# Mutating a minibinder against aspartate 1-decarboxylase

The surface of aspartate 1-decarboxylase covered by this binder combined short stretches of strand with neighboring loops, including a glycine-rich turn, and carried both acidic and basic side chains. The binder, 76 residues long, lay against it with two helices and the loop between them.

Target sequence: MELSVLKAKIHRAVVTEADLHYVGSITIDQDLMDAAGLLSYEKVLVADIDNGNRLETYIIAGPRGSGIICLNGASARLVSPGDRVIVMAFCTMSPEEAKTHRPTVVFVDDKNVISEITYYEEHGMIG

Starting binder: PAMDAYPSEEAAKRAFTAAHRRYLRLAKRRIRRHGGDKSAPETPEEEAAWAEWDFALEAVDEFKRERRRRRRRRRQ

This is the structural model for those sequences.
Amino acid sequence: MELSVLKAKIHRAVVTEADLHYVGSITIDQDLMDAAGLLSYEKVLVADIDNGNRLETYIIAGPRGSGIICLNGASARLVSPGDRVIVMAFCTMSPEEAKTHRPTVVFVDDKNVISEITYYEEHGMIG
Amino acid sequence: PAMDAYPSEEAAKRAFTAAHRRYLRLAKRRIRRHGGDKSAPETPEEEAAWAEWDFALEAVDEFKRERRRRRRRRRQ
Repeated sequence: MELSVLKAKIHRAVVTEADLHYVGSITIDQDLMDAAGLLSYEKVLVADIDNGNRLETYIIAGPRGSGIICLNGASARLVSPGDRVIVMAFCTMSPEEAKTHRPTVVFVDDKNVISEITYYEEHGMIG
Repeated sequence: PAMDAYPSEEAAKRAFTAAHRRYLRLAKRRIRRHGGDKSAPETPEEEAAWAEWDFALEAVDEFKRERRRRRRRRRQ
């Protein structure tokens, strides 16, 4: 039996731009990608906290230190600049591996600068 | 309140996006001038764009909170 478990997330990041005129992806500041252990072209689920929309897309790296979180293409119709989003990546593992697995959770401030990185998630954590 | 500086939530969102784009252009220029060194000190223009970005974001958040308050009151 293989489980799908949370690998990493970027928690409550601010959408900086939504661009309908580009290929469908999410551009993420490389510093955030490094902190979360995320790679270019990796598939992620994006949940918009402000409107409840959810979408699946892939990552393109943005400039380090920019704070960029830009939804491109069709994804841009589901979010607005200034919205808060949760970017989640998942992985598969055995139940035995899952017993010691700890997801990486990256918390950011209002400018998408990293404020905290944790390797666990408990009910009510905000950052 | 920051929201009072804008005629609408949409105007605040446009200002937020514009300030962020300006910051990105200035930061890219600064990094290029320093051979790719991202740790170089920010310029006064970058600091101004950052402040505009922060102010516009506060306004967007205020508009969203006010919209939510009005929706809750109408339901009650």

All structures and binding outcomes here came from computational prediction, with nothing measured at the bench. A script chose the mutations, all of them in the binder. Each mutant was compared with the template, the best design up to that point.

## 1. Position 17

Mutating threonine 17 to lysine was predicted to weaken binding. On the first helix, Thr17 had only grazed the target's Thr16, Glu17 and Pro81. The mutant could not be placed reliably on the target, perhaps because lysine was too long for this spot.

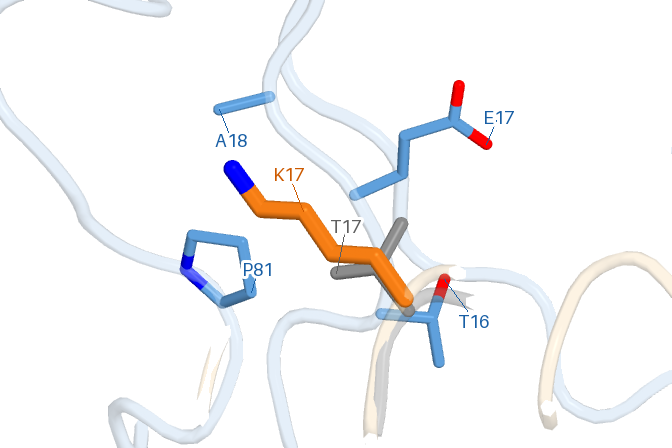
Threonine 17 to lysine, overlaid on the template pose near target Thr16, Glu17 and Pro81, with the old side chain gray, the new one orange and the target blue. Here and below, any dashes link polar atoms that lie close in one sampled model; the text goes by what most predictions agree on, which may be fewer bonds.

## 2. Position 38

Lysine 38 to proline was inferior by the score. This loop lysine had rested against the target's Arg64 despite their shared positive charge. Proline removed that repulsion but may have constrained the loop unfavorably, and the binding mode became uncertain.

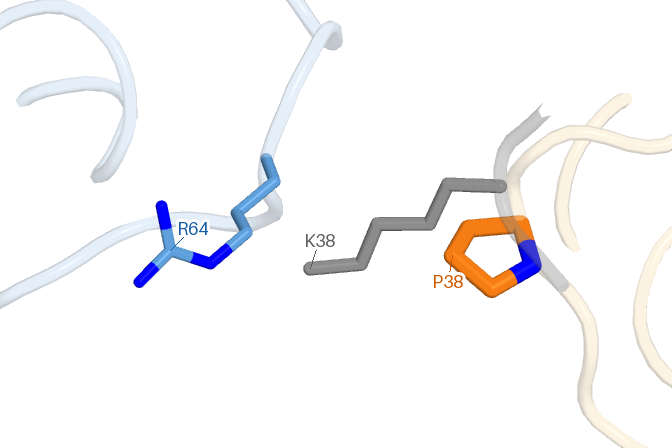
Lysine 38 to proline, overlaid on the template pose beside target Arg64.

## 3. Position 54

Changing aspartate 54 to valine was predicted to destabilize the complex. From the second helix, Asp54 had formed a salt bridge with the target's Lys111. With no dependable model of the mutant complex, the effect of losing the charge could not be separated from that of adding a branched, hydrophobic group.

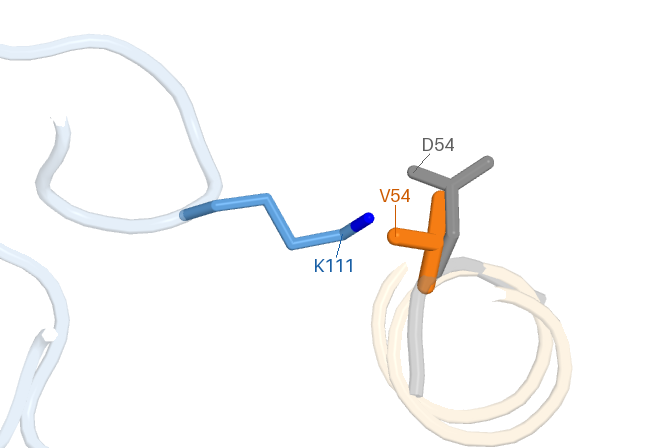
Aspartate 54 to valine, overlaid on the template pose beside target Lys111.

## 4. Positions 20, 23 and 57

Histidine 20 to arginine, tyrosine 23 to methionine and leucine 57 to phenylalanine together gave worse predicted binding. His20 had lain against the target's Thr16 and Ile68 and hydrogen-bonded to its Ser66 backbone. Tyr23 had skimmed the same turn, and Leu57 had touched target Asp110. The new side chains may have fitted less well, but no clear pose emerged.

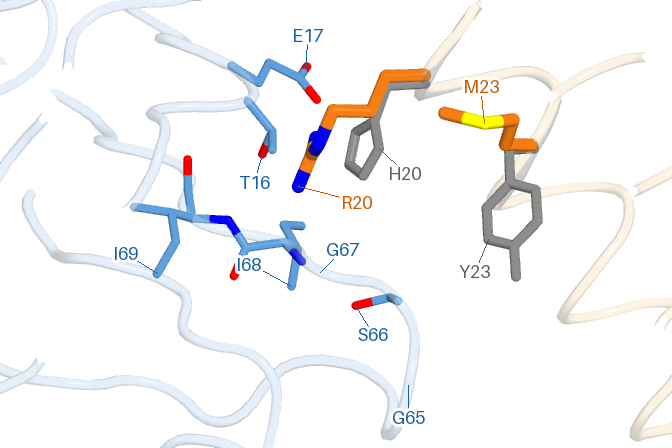
Histidine 20 to arginine and tyrosine 23 to methionine, overlaid on the template pose near target Thr16, Ser66 and Ile68.

## 5. Position 50

Tryptophan 50 to tyrosine was far superior by the score and became the template. Both rings, on the second helix, packed against the target's Lys111, but tyrosine added a hydrogen bond to it. A smaller ring with a polar tip plausibly suited lysine's hydrocarbon stem and charged end. Elsewhere, binder Leu24 reached target Ile68, and the repulsion between binder Lys38 and target Arg64 disappeared.

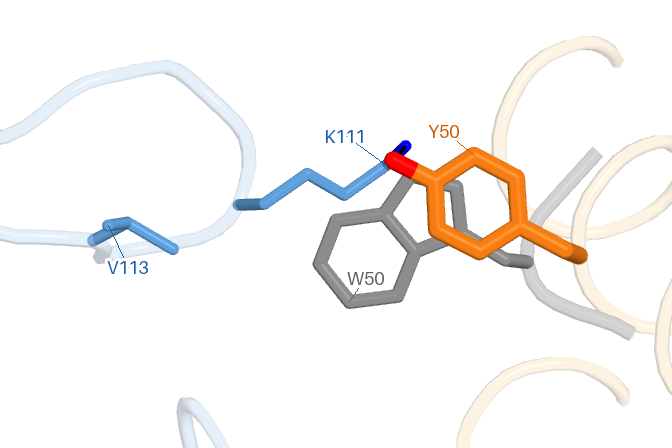
Tryptophan 50 to tyrosine, with target Lys111 and Val113.

## 6. Positions 27, 38 and 42

Alanine 27 to leucine, lysine 38 to tyrosine and glutamate 42 to arginine were jointly predicted to stabilize the complex, and all three were carried forward. None of these positions had held a steady contact in the template. Now Leu27 met the target's Ser66 and Tyr38 lay against its Arg64, while Arg42 stayed clear.

Binder Tyr23 gained a hydrogen bond to the target's Gly65 backbone, and binder Arg21 a salt bridge to target Asp19. Fuller coverage of the turn may have outweighed the loss of the Tyr50 hydrogen bond and of Leu24's contacts with target Ser66 and Ile68.

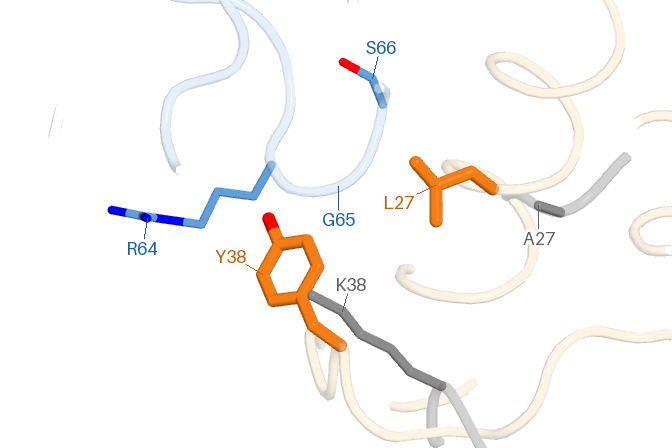
Alanine 27 to leucine and lysine 38 to tyrosine, with target Arg64, Gly65 and Ser66.

## 7. Positions 13, 27 and 54

With lysine 13 to phenylalanine, leucine 27 to isoleucine and aspartate 54 to valine, the mutant was predicted to bind much worse. Phenylalanine could not reproduce Lys13's hydrogen bond to the target's Ser80, and valine 54 had already fared poorly alone. No trustworthy pose was found, leaving isoleucine's part unknown.

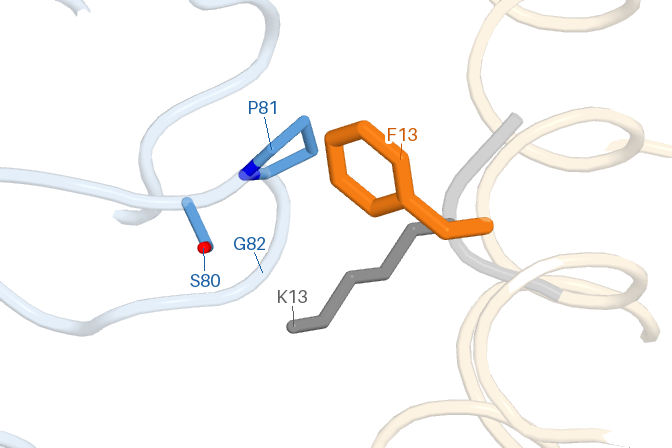
Lysine 13 to phenylalanine, overlaid on the template pose near target Ser80 and Pro81.

## 8. Positions 16, 24 and 50

Phenylalanine 16 to glutamate, leucine 24 to phenylalanine and tyrosine 50 to phenylalanine proved far inferior by the score. Phe16 had nestled among the target's Val14, Thr16, Pro81 and Gly82, where a charge would probably be costly to bury. The mutant's placement was unresolved, so changes to Leu24's contact with target Pro63 or Tyr50's with Lys111 could also have mattered.

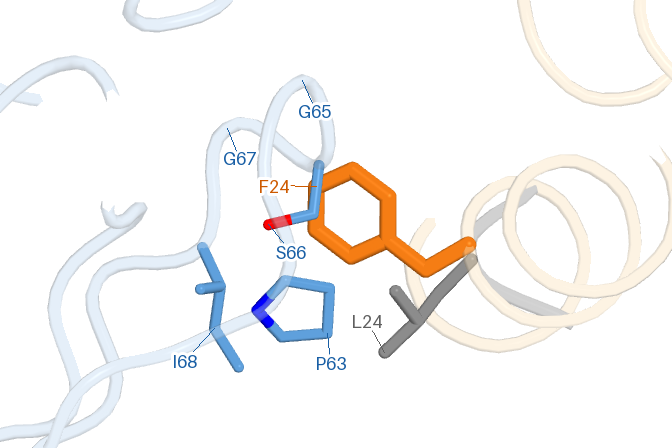
Leucine 24 to phenylalanine, overlaid on the template pose near target Pro63, Ser66 and Ile68.

## 9. Positions 17, 42 and 54

Threonine 17 to valine, arginine 42 to methionine and aspartate 54 to glycine were predicted to destabilize the complex greatly. Thr17 had by now been hydrogen-bonding to the target's Thr16 backbone, Asp54 had paired with its Lys111, and Arg42 had had no regular partner. The mutant lacked a convincing pose, so no single mutation could be blamed.

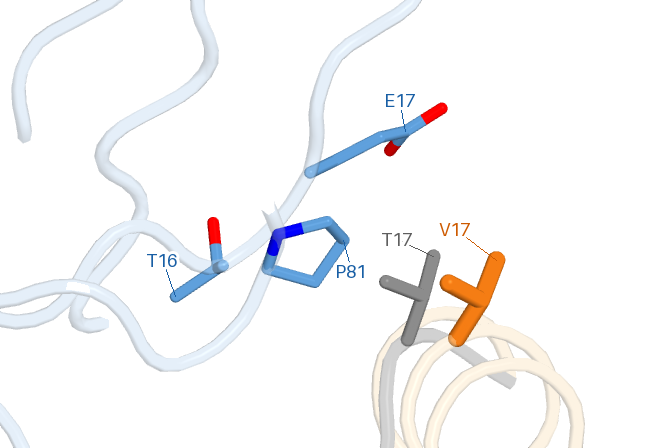
Threonine 17 to valine, overlaid on the template pose near target Thr16, Glu17 and Pro81.

## 10. Positions 23, 27 and 50

Predicted binding fell sharply with tyrosine 23 to arginine, leucine 27 to valine and tyrosine 50 to valine. Arg23 hydrogen-bonded to the backbone of both target Gly65 and Ser66, but binder His20 lost its bond to Ser66. Val27 only brushed target Arg64, while Val50 still touched Lys111. The two smaller side chains probably covered less surface.

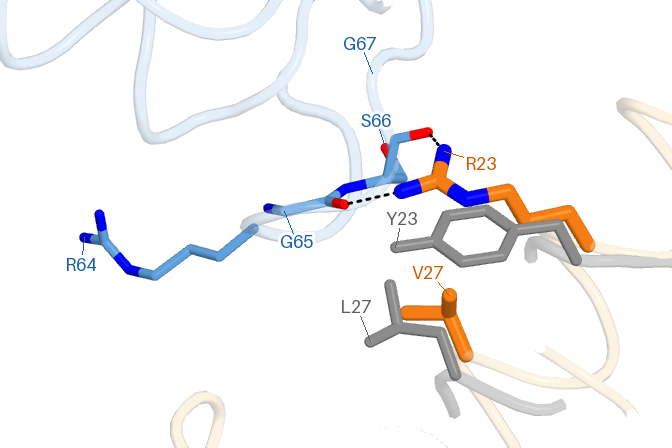
Tyrosine 23 to arginine and leucine 27 to valine, with target Arg64 through Gly67.

## 11. Positions 16, 17 and 64

The mutant combining phenylalanine 16 to glutamine, threonine 17 to alanine and lysine 64 to glutamine was markedly inferior by the score. Lys64, on the second helix, had bridged the target's Asp50 and Asp83 and bonded to its Gly82 backbone. Losing that charge along with the Phe16 ring likely removed two anchors, and no reliable pose remained.

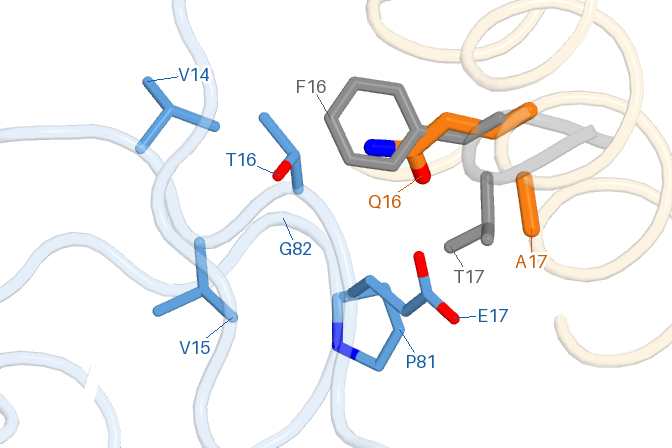
Phenylalanine 16 to glutamine and threonine 17 to alanine, overlaid on the template pose near target Val14, Thr16 and Pro81.

## 12. Positions 13, 27 and 60

Lysine 13 to leucine, leucine 27 to threonine and valine 60 to histidine were predicted to bind far worse. Leu13 traded the hydrogen bond with target Ser80 for contact with Pro81. Thr27 no longer packed against target Ser66, and His60 stayed as peripheral as valine. Binder Thr17 lost its contacts and Arg21 its bridge to target Asp19, suggesting a loosened first helix.

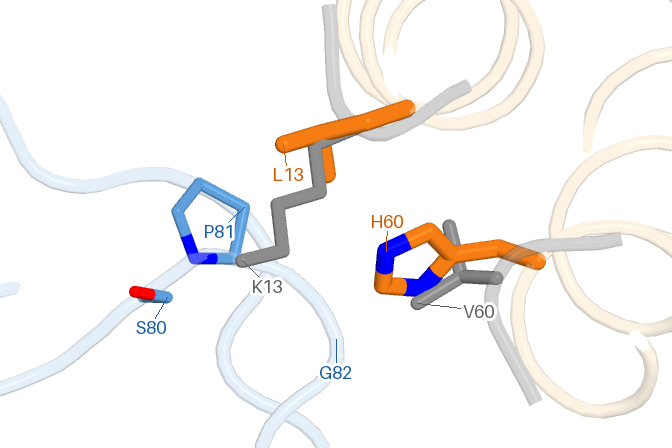
Lysine 13 to leucine and valine 60 to histidine, with target Ser80, Pro81 and Gly82.

## 13. Positions 13, 57 and 64

Strong destabilization was predicted for lysine 13 to glutamate, leucine 57 to phenylalanine and lysine 64 to aspartate. The pose was uncertain, but an aspartate facing the target's Asp50 and Asp83 would presumably turn attraction into repulsion. The mutations also put at risk Lys13's bond to target Ser80 and Leu57's fit against Val14 and Asp110.

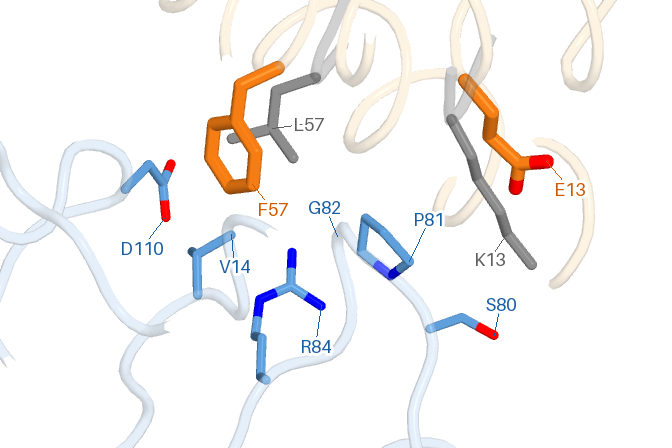
Leucine 57 to phenylalanine and lysine 13 to glutamate, with target Val14, Ser80, Arg84 and Asp110.

## 14. Positions 21, 53 and 61

Arginine 21 to tyrosine, tryptophan 53 to glutamate and aspartate 61 to tryptophan left the mutant far inferior by the score. Arg21 had paired with the target's Glu17 and Asp19, Asp61 with its Arg84, and Trp53 had leaned on its Lys111. Removing these salt bridges and a large ring together may explain why no credible pose appeared.

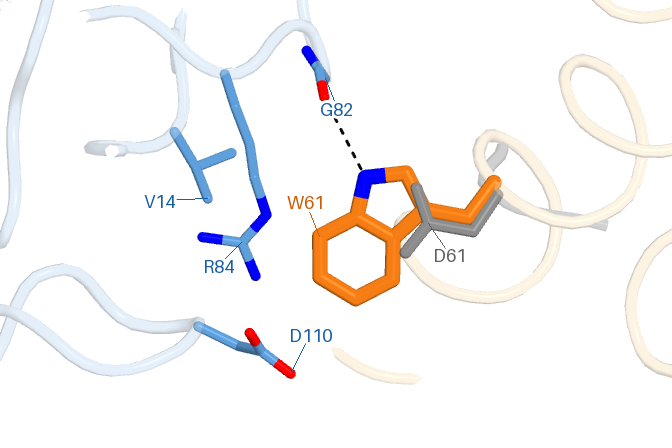
Aspartate 61 to tryptophan, with target Val14, Arg84 and Asp110.

## 15. Positions 20, 24 and 61

Histidine 20 to arginine, leucine 24 to tyrosine and aspartate 61 to asparagine gave much poorer predicted binding. Larger residues may have crowded the turn, where His20 and Leu24 had touched target Ile68 and Pro63, and neutral asparagine could not form a salt bridge with target Arg84. The mutant's position was too uncertain to check either idea.

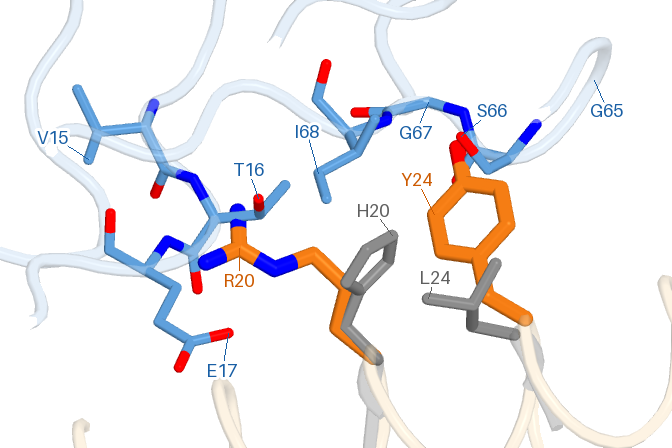
Histidine 20 to arginine and leucine 24 to tyrosine, overlaid on the template pose near target Thr16, Ser66 and Ile68.

## 16. Positions 10, 17 and 54

Glutamate 10 to glutamine, threonine 17 to valine and aspartate 54 to glycine were predicted to bind better, and were kept. Val17 gave up threonine's hydrogen bond but packed against the target's Glu17 and Pro81. Gly54 lost the salt bridge to target Lys111, while binder Tyr50 gained a backbone hydrogen bond with that lysine and Leu57 reached target Arg84.

Mutant 9 had shared Val17 and Gly54, so the opposite outcomes traced to positions 10 and 42. Neither touched the target steadily, and the contacts did not explain the difference.

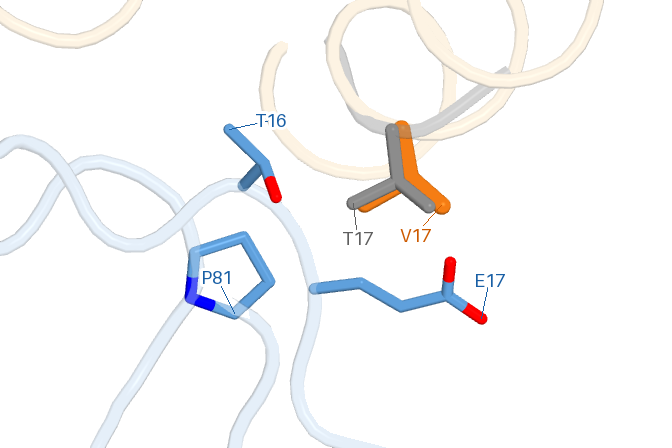
Threonine 17 to valine, with target Thr16, Glu17 and Pro81.

## What the predictions favored

Mutant 16 was the best design overall, with a confidently modelled interface and far better predicted binding than the start. It carried Gln10, Val17, Leu27, Tyr38, Arg42, Tyr50 and Gly54.

Final binder: PAMDAYPSEQAAKRAFVAAHRRYLRLLKRRIRRHGGDYSAPRTPEEEAAYAEWGFALEAVDEFKRERRRRRRRRRQ

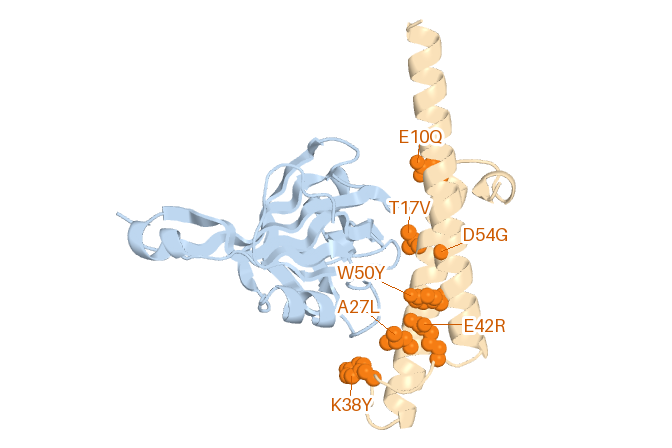
The final complex, with the target pale blue, the binder pale orange and the side chains that differ from the start as orange spheres.

On the first helix, the predictions favored an aromatic Phe16 against the target's Val14 and Pro81, beside a compact residue at 17. His20, Tyr23, Leu24 and Leu27 covered the target's glycine-rich turn, and Tyr38 in the loop met its Arg64. On the second helix, Tyr50 and Trp53 flanked target Lys111, with Leu57 against Val14. Tyrosine at 50 was the only gain isolated by a single mutation.

Complementary polar groups completed the interface: binder Lys13 with target Ser80, Arg21 with Glu17 and Asp19, Asp61 with Arg84, Lys64 with Asp50 and Asp83, and Arg68 with Asp50. The salt bridge at 54 was dispensable in at least one context.

The predictions disfavored lysine at 17, proline at 38 and valine at 54. With less certainty, since these mutations came in groups, they also argued against polar residues at 16, arginine at 20, shorter side chains at 27, phenylalanine at 57 and loss of the native charge at 13, 21, 61 or 64.